# Mutating a nanobody against a small bacterial protein

A lone tryptophan sits in a loop near the N-terminus of the target, a bacterial protein (or one domain of it) with weak similarity to a toxin. Our nanobody covers that loop, the preceding strand and a neighbouring helical surface.

Target: MEFNWSDDKNNLLLELRNVCFEDVVTSISNGKLLNIEKNPSKNFDNQYCLVVEISHYVYVVPFIKDKDLFFLKTIFPSRKQTKKYLGG

Starting nanobody: QVQLQESGGGLVQAGGSLRLSCAASGYTFIPRYMAWYRQAPGKEREFVAAINKDGITRYADSVKGRFTISRDNAKNTVYLQMNSLKPEDTAVYYCAAGGKVTYRYYLYWGQGTQVTVSS

Computed backbone of the complex, before any changes:
Amino acid sequence: MEFNWSDDKNNLLLELRNVCFEDVVTSISNGKLLNIEKNPSKNFDNQYCLVVEISHYVYVVPFIKDKDLFFLKTIFPSRKQTKKYLGG
Amino acid sequence: QVQLQESGGGLVQAGGSLRLSCAASGYTFIPRYMAWYRQAPGKEREFVAAINKDGITRYADSVKGRFTISRDNAKNTVYLQMNSLKPEDTAVYYCAAGGKVTYRYYLYWGQGTQVTVSS
Repeated sequence: MEFNWSDDKNNLLLELRNVCFEDVVTSISNGKLLNIEKNPSKNFDNQYCLVVEISHYVYVVPFIKDKDLFFLKTIFPSRKQTKKYLGG
Repeated sequence: QVQLQESGGGLVQAGGSLRLSCAASGYTFIPRYMAWYRQAPGKEREFVAAINKDGITRYADSVKGRFTISRDNAKNTVYLQMNSLKPEDTAVYYCAAGGKVTYRYYLYWGQGTQVTVSS
């Protein structure tokens, strides 16, 4: 998997949510990719989400795939996915 | 060829301090992300701390207030100052460094340095 993202978005995520796209890639490298799901939102047709554990919490990472490139859009913490994969 | 070399590990009594260093060599670019992870026997590798190219830091809850990550961009080196050490901090500590070359993100891991905290 090859990755890219907006640097401005990455800085905003770090400032506002204490998480960054590098955390996503590092966690995937550490075997913490839990699932890949189709984005359920009708406003984001043909989008997929990475479901990733970062520091004992589960995040949902919408992305757009272009061949082998995963363009990461944002990072959401998910209580639902955390309960599903980590029990809590 | 990128290599990460950790140093500064060792044996220390509870309440003591250690300073870990991780030097990156073979880089043709400044790493945009440097981090420390740790792995205790029988446990999964876990996040400890990270610092980006602008000096913004992030810590695991278990080390916040006790550990400080910093970096020296001129030396491509990241440091982890570990204070008020507990037996639970006993682990192999791994350095990670990442950045983009063209449109691809690359992530590199060190070989690890042992930290042992005796009670």

All structures and outcomes here come from computation, so real binding may differ. Nanobody residues are numbered sequentially, and every mutation is in the nanobody. Each variant is built on and compared with the reference, the best design so far.

## R32K/R104I

Arg32 in CDR1 forms a salt bridge with target Asp7, while Arg104 in CDR3 lies against target Glu2 and pairs with its charge. With R32K/R104I introduced, the predicted verdict is improvement, and this becomes the reference.

Lys32 keeps its bridge, Ile104 keeps only the packing, and nanobody Tyr33 and Tyr37 gain contacts with target Thr26. I can't credit either mutation alone.

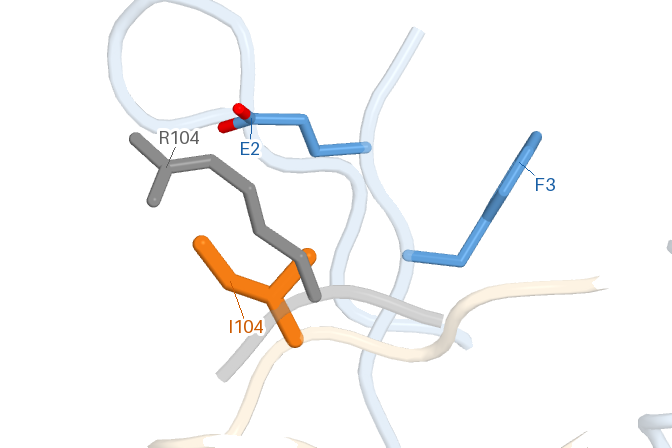
R104I beside target Glu2 and Phe3, with the old side chain gray, the new one orange and target residues blue. In every panel, a dashed line is a polar contact in that particular model; the text follows the consensus of the predictions, so the two can differ.

## Y105H

Tyr105 in CDR3 rests against target Phe3, Trp5, Glu22 and Val25, and its backbone hydrogen-bonds to that of Phe3. My read on Y105H is a large loss in predicted affinity.

Histidine retains only the backbone bond and the Trp5 contact. Its smaller, more polar ring probably cannot cover this largely hydrophobic patch.

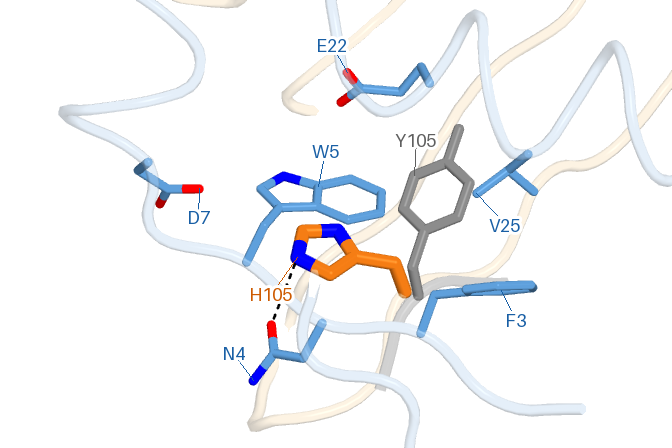
Y105H among target Phe3, Trp5, Glu22 and Val25.

## R58P

Arg58 in CDR2 lies along target Leu14 and Asn18 and forms a salt bridge with Asp23. Should R58P be made, recognition is expected to deteriorate sharply.

No reliable binding pose emerges. Proline removes the charge and reach of arginine and also constrains the backbone, any of which could matter.

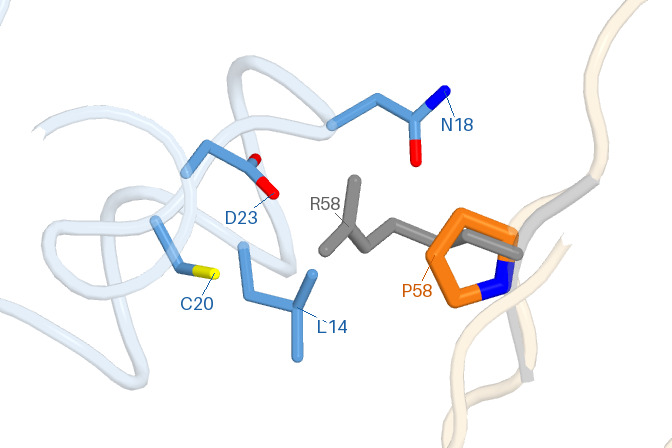
R58P laid onto the reference pose, near target Leu14, Asn18 and Asp23.

## N52F

Asn52 in CDR2 only grazes target Leu14. The nanobody with N52F is predicted to bind more avidly, and it becomes the reference.

The ring spreads across target Leu14, Cys20 and Glu22, plausibly burying surface that asparagine leaves open. Elsewhere, nanobody Arg58 trades packing against target Asn18 for hydrogen bonds to it, and nanobody Lys32 loses its bridge to target Asp7.

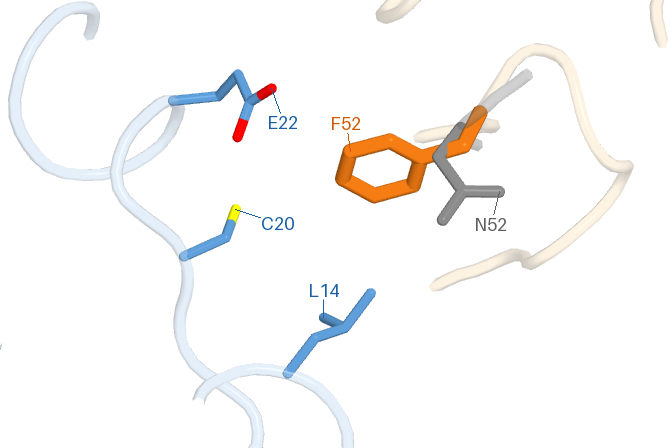
N52F beside target Leu14, Cys20 and Glu22.

## Y33R/I56L

Tyr33 in CDR1 leans on target Glu22 and Thr26, whereas Ile56 in CDR2 has no persistent contact. If Y33R/I56L is introduced, the computed verdict is impaired binding.

Arg33 pairs with target Asp23 and Leu56 reaches target Leu14. However, position 33 lets go of Thr26, nanobody Phe52 leaves Glu22, and Arg58 loses its bond to the target Asn18 backbone. The losses apparently outweigh the gains.

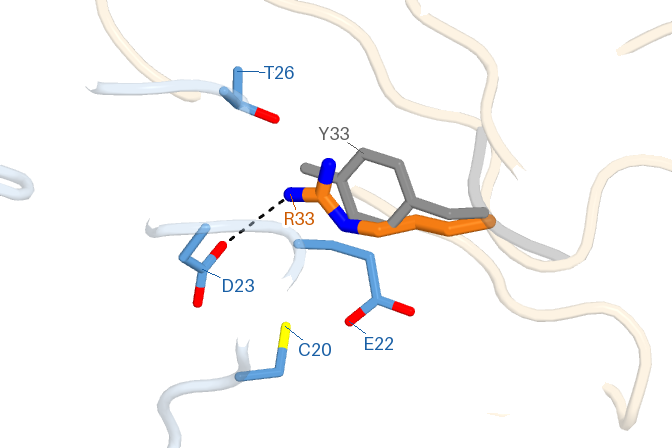
Y33R near target Glu22, Asp23 and Thr26.

## Y33I/R58E

This variant replaces both Tyr33, on target Glu22 and Thr26, and Arg58, which engages target Leu14, Asn18 and Asp23. I read Y33I/R58E as a large drop in predicted affinity.

The nanobody cannot be placed with confidence. Glutamate facing target Asp23 would probably be repelled, though losing the tyrosine may contribute too.

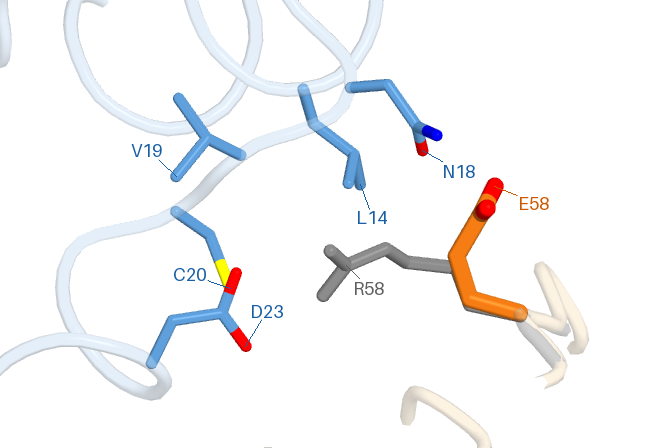
R58E superimposed on the reference pose, near target Leu14, Asn18 and Asp23.

## F52K

Phe52 covers target Leu14, Cys20 and Glu22. Should it become lysine, modelled recognition deteriorates.

Lys52 keeps Leu14 and forms a salt bridge with Glu22, but no longer packs against Cys20 or Glu22. Despite added hydrogen bonds elsewhere, a charge pair seems a poor exchange for the ring's broad nonpolar face.

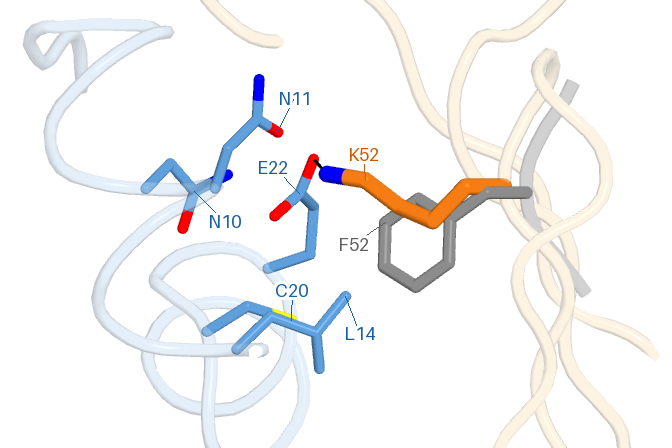
F52K beside target Leu14, Cys20 and Glu22.

## R58L

Arg58 touches target Leu14, hydrogen-bonds to Asn18 and pairs with Asp23. With R58L, the nanobody is expected to bind far less avidly than the reference.

There is no trustworthy pose to inspect. Leucine lacks proline's backbone constraint yet also fares badly, which points to the missing polar, charged tip.

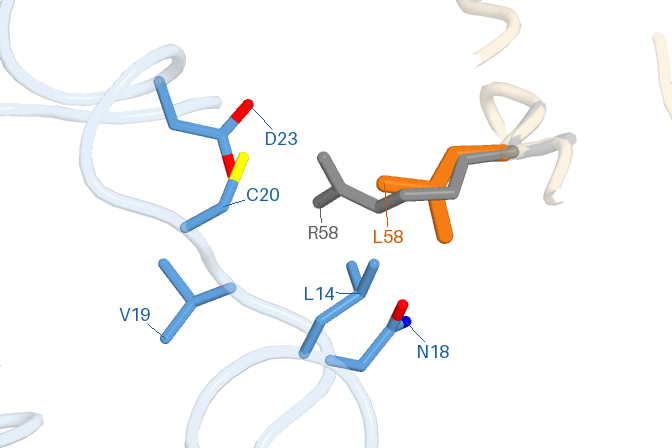
R58L laid onto the reference pose, near target Leu14, Asn18 and Asp23.

## L107V

Leu107 in CDR3 sits against Val25 and Thr26 on a target helix. If L107V is introduced, the predicted result is weaker binding.

Valine reaches only Val25. It is probably too short to span both residues, and new contacts elsewhere, including a salt bridge from nanobody Lys32 to target Glu22, do not compensate.

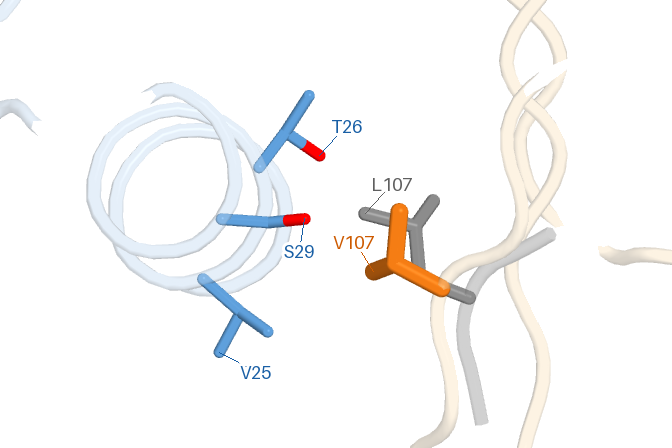
L107V beside target Val25, Thr26 and Ser29.

## Y33R

Here Tyr33, which lies against target Glu22 and Thr26, changes alone. My read on Y33R is a loss in computed affinity.

Arginine again gains target Asp23 and gives up Thr26, while nanobody Phe52 again loses Glu22. This mutation thus suffices for a setback, perhaps because tyrosine helps seat the neighbouring ring.

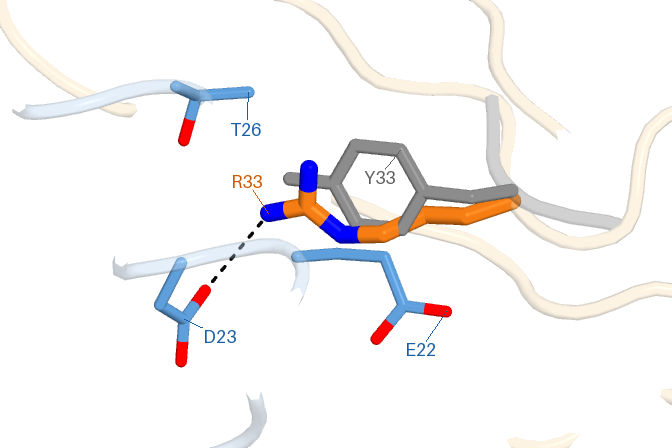
Y33R with target Glu22, Asp23 and Thr26.

## R58Y

An aromatic ring now replaces Arg58, the partner of target Leu14, Asn18 and Asp23. Should R58Y be made, recognition is predicted to decline.

Tyrosine lies against Leu14 and Asn18 without the hydrogen bonds or salt bridge. That remaining packing may explain why the penalty is milder than with leucine or proline.

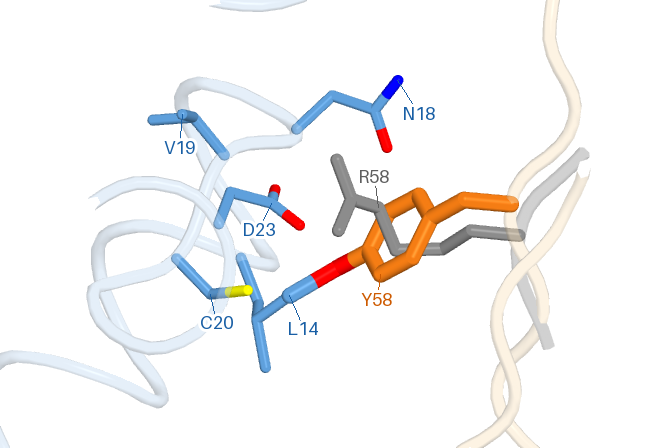
R58Y near target Leu14, Asn18 and Asp23.

## R58K

Arg58 bonds to both the side chain and backbone of target Asn18, besides contacting Leu14 and Asp23. The nanobody with R58K is expected to bind about as avidly as the reference, which stays unchanged.

Lysine preserves everything but the bond to the Asn18 side chain. A long, positively charged residue that reaches Asp23 appears to be what matters.

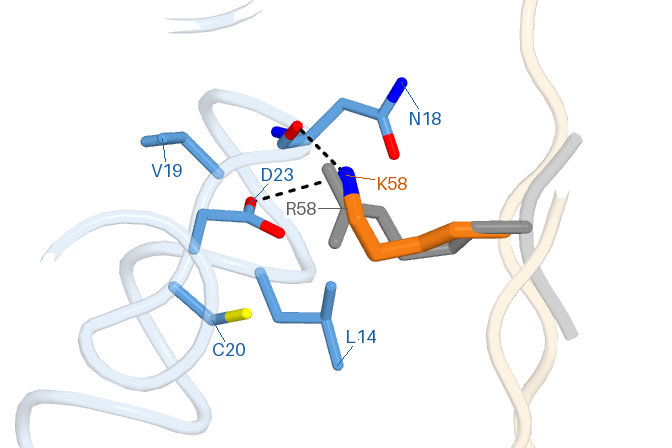
R58K near target Leu14, Asn18 and Asp23.

## Y103V/Y105L

In CDR3, the Tyr103 backbone hydrogen-bonds to target Asn4, while Tyr105 engages target Phe3, Trp5, Glu22 and Val25. With Y103V/Y105L, the modelled verdict is severe impairment.

No convincing complex forms. Given the histidine result, I suspect the loss of Tyr105, but this pair doesn't isolate it.

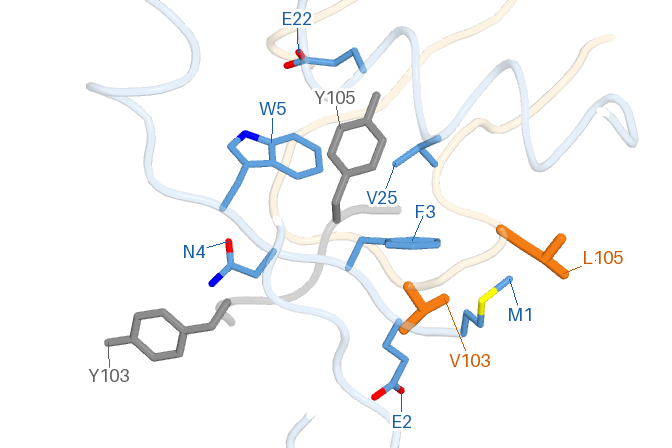
Y103V/Y105L overlaid on the reference pose, near target Phe3, Asn4, Trp5, Glu22 and Val25.

## Y103G/I104R

Tyr103 holds target Asn4 through its own backbone, and Ile104 touches target Glu2. My read on Y103G/I104R is no real difference in predicted affinity, so the reference stands.

Glycine keeps the backbone bond, and arginine restores the Glu2 salt bridge. Both positions seem tolerant, although opposing effects could be cancelling.

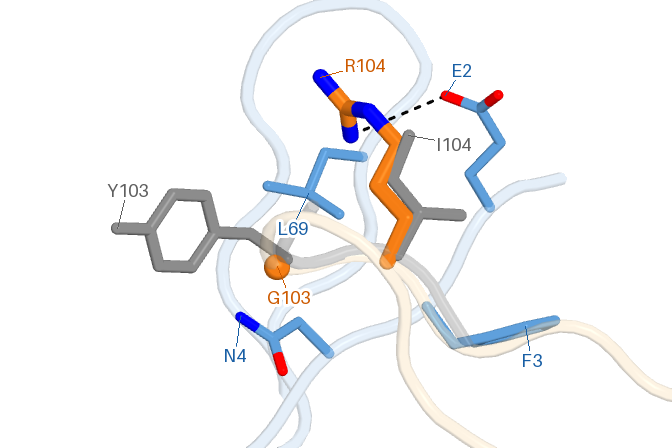
Y103G/I104R along target Glu2, Phe3 and Asn4.

## Y33R/I56F

Tyr33 contacts target Glu22 and Thr26, while Ile56 has no settled partner. Should Y33R/I56F be made, recognition is expected to worsen.

Phe56 reaches target Leu14, but nanobody Arg58 loses its contact there. Arg33 pairs with target Asp23, and Phe52 once more leaves Glu22. A larger residue at 56 apparently cannot offset Y33R.

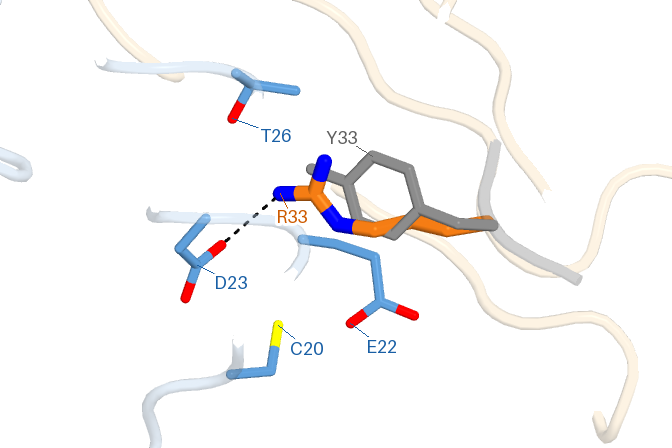
Y33R beside target Cys20, Glu22, Asp23 and Thr26.

## T102N

Thr102 in CDR3 makes no lasting contact with the target. The nanobody with T102N is predicted to bind more avidly, and it becomes the reference.

Asn102 has no consistent partner either, so the contacts don't explain this gain.

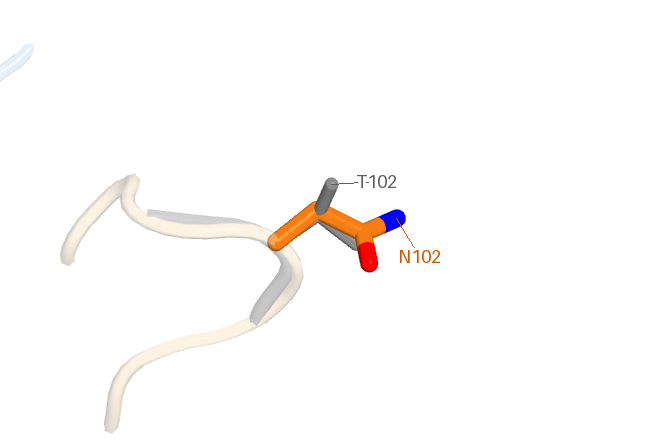
T102N, with no target residue close enough to draw.

## Y33N/K100S

In this reference, Tyr33 rests on target Glu22. Lys100 in CDR3 packs and hydrogen-bonds with target Asn4 and Trp5, and pairs with Asp7. If Y33N/K100S is introduced, the computed verdict is much weaker binding.

The pose becomes uncertain. Both shorter side chains probably fall short of their partners, but I can't apportion the loss.

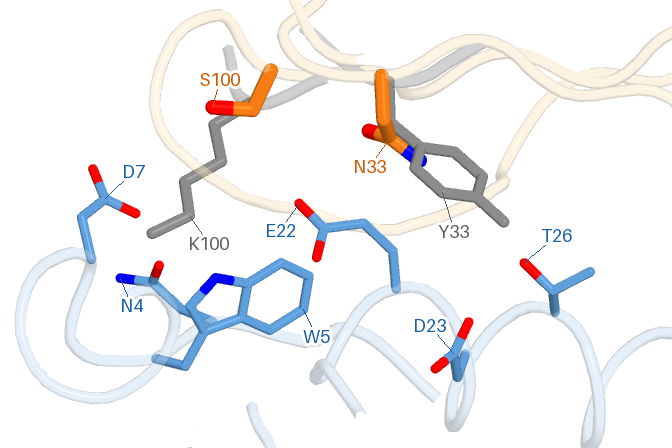
Y33N/K100S laid onto the reference pose, near target Asn4, Trp5, Asp7 and Glu22.

## F52L/Y105L

Phe52 covers target Leu14, Cys20 and Glu22, and Tyr105 covers target Phe3, Trp5, Glu22 and Val25. I read F52L/Y105L as a steep fall in predicted affinity.

No dependable pose results. Leucine is still hydrophobic, so ring size or shape probably matters at one or both positions.

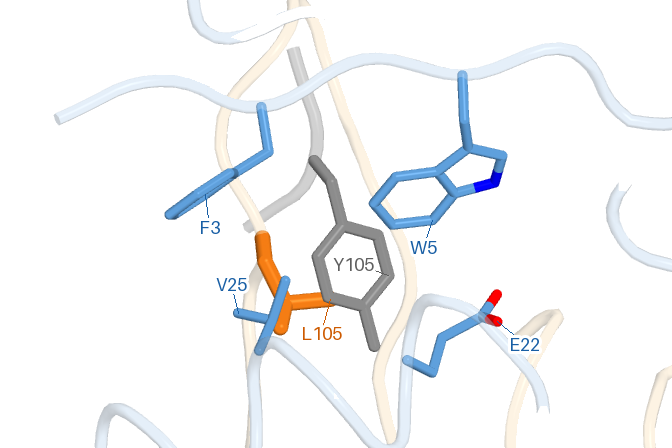
Y105L near target Phe3, Trp5, Glu22 and Val25.

## R32K/N52F/T102N/R104I and what the target wants

The best design overall carries these four mutations and is predicted to bind far better than the start.

Final nanobody: QVQLQESGGGLVQAGGSLRLSCAASGYTFIPKYMAWYRQAPGKEREFVAAIFKDGITRYADSVKGRFTISRDNAKNTVYLQMNSLKPEDTAVYYCAAGGKVNYIYYLYWGQGTQVTVSS

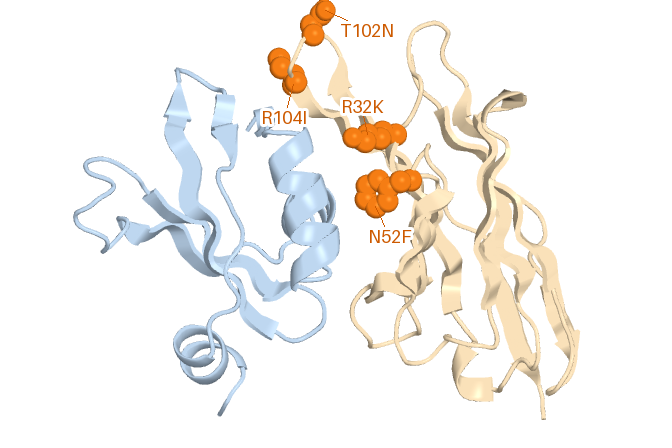
The final complex, with the target pale blue, the nanobody pale orange and the side chains changed from the start as orange spheres.

The predictions favor aromatic rings around target Glu22: nanobody Tyr33 against it, Phe52 extending onto target Leu14 and Cys20, and Tyr105 onto target Phe3, Trp5 and Val25. They also favor arginine or lysine at nanobody position 58, facing target Asn18 and Asp23, and leucine's reach at 107.

Nanobody Lys100 is worth keeping beside target Trp5 and Asp7, though it is never changed alone. Framework Tyr37, Glu44 and Trp109 also contact the target but remain untested, while positions 103 and 104 look more permissive.

The changes to avoid are shrinking those rings, removing the positive charge at 58, and trading the ring at 33 or 52 for a salt bridge. Although the target is acidic there, the predictions prefer its surface covered by aromatic side chains.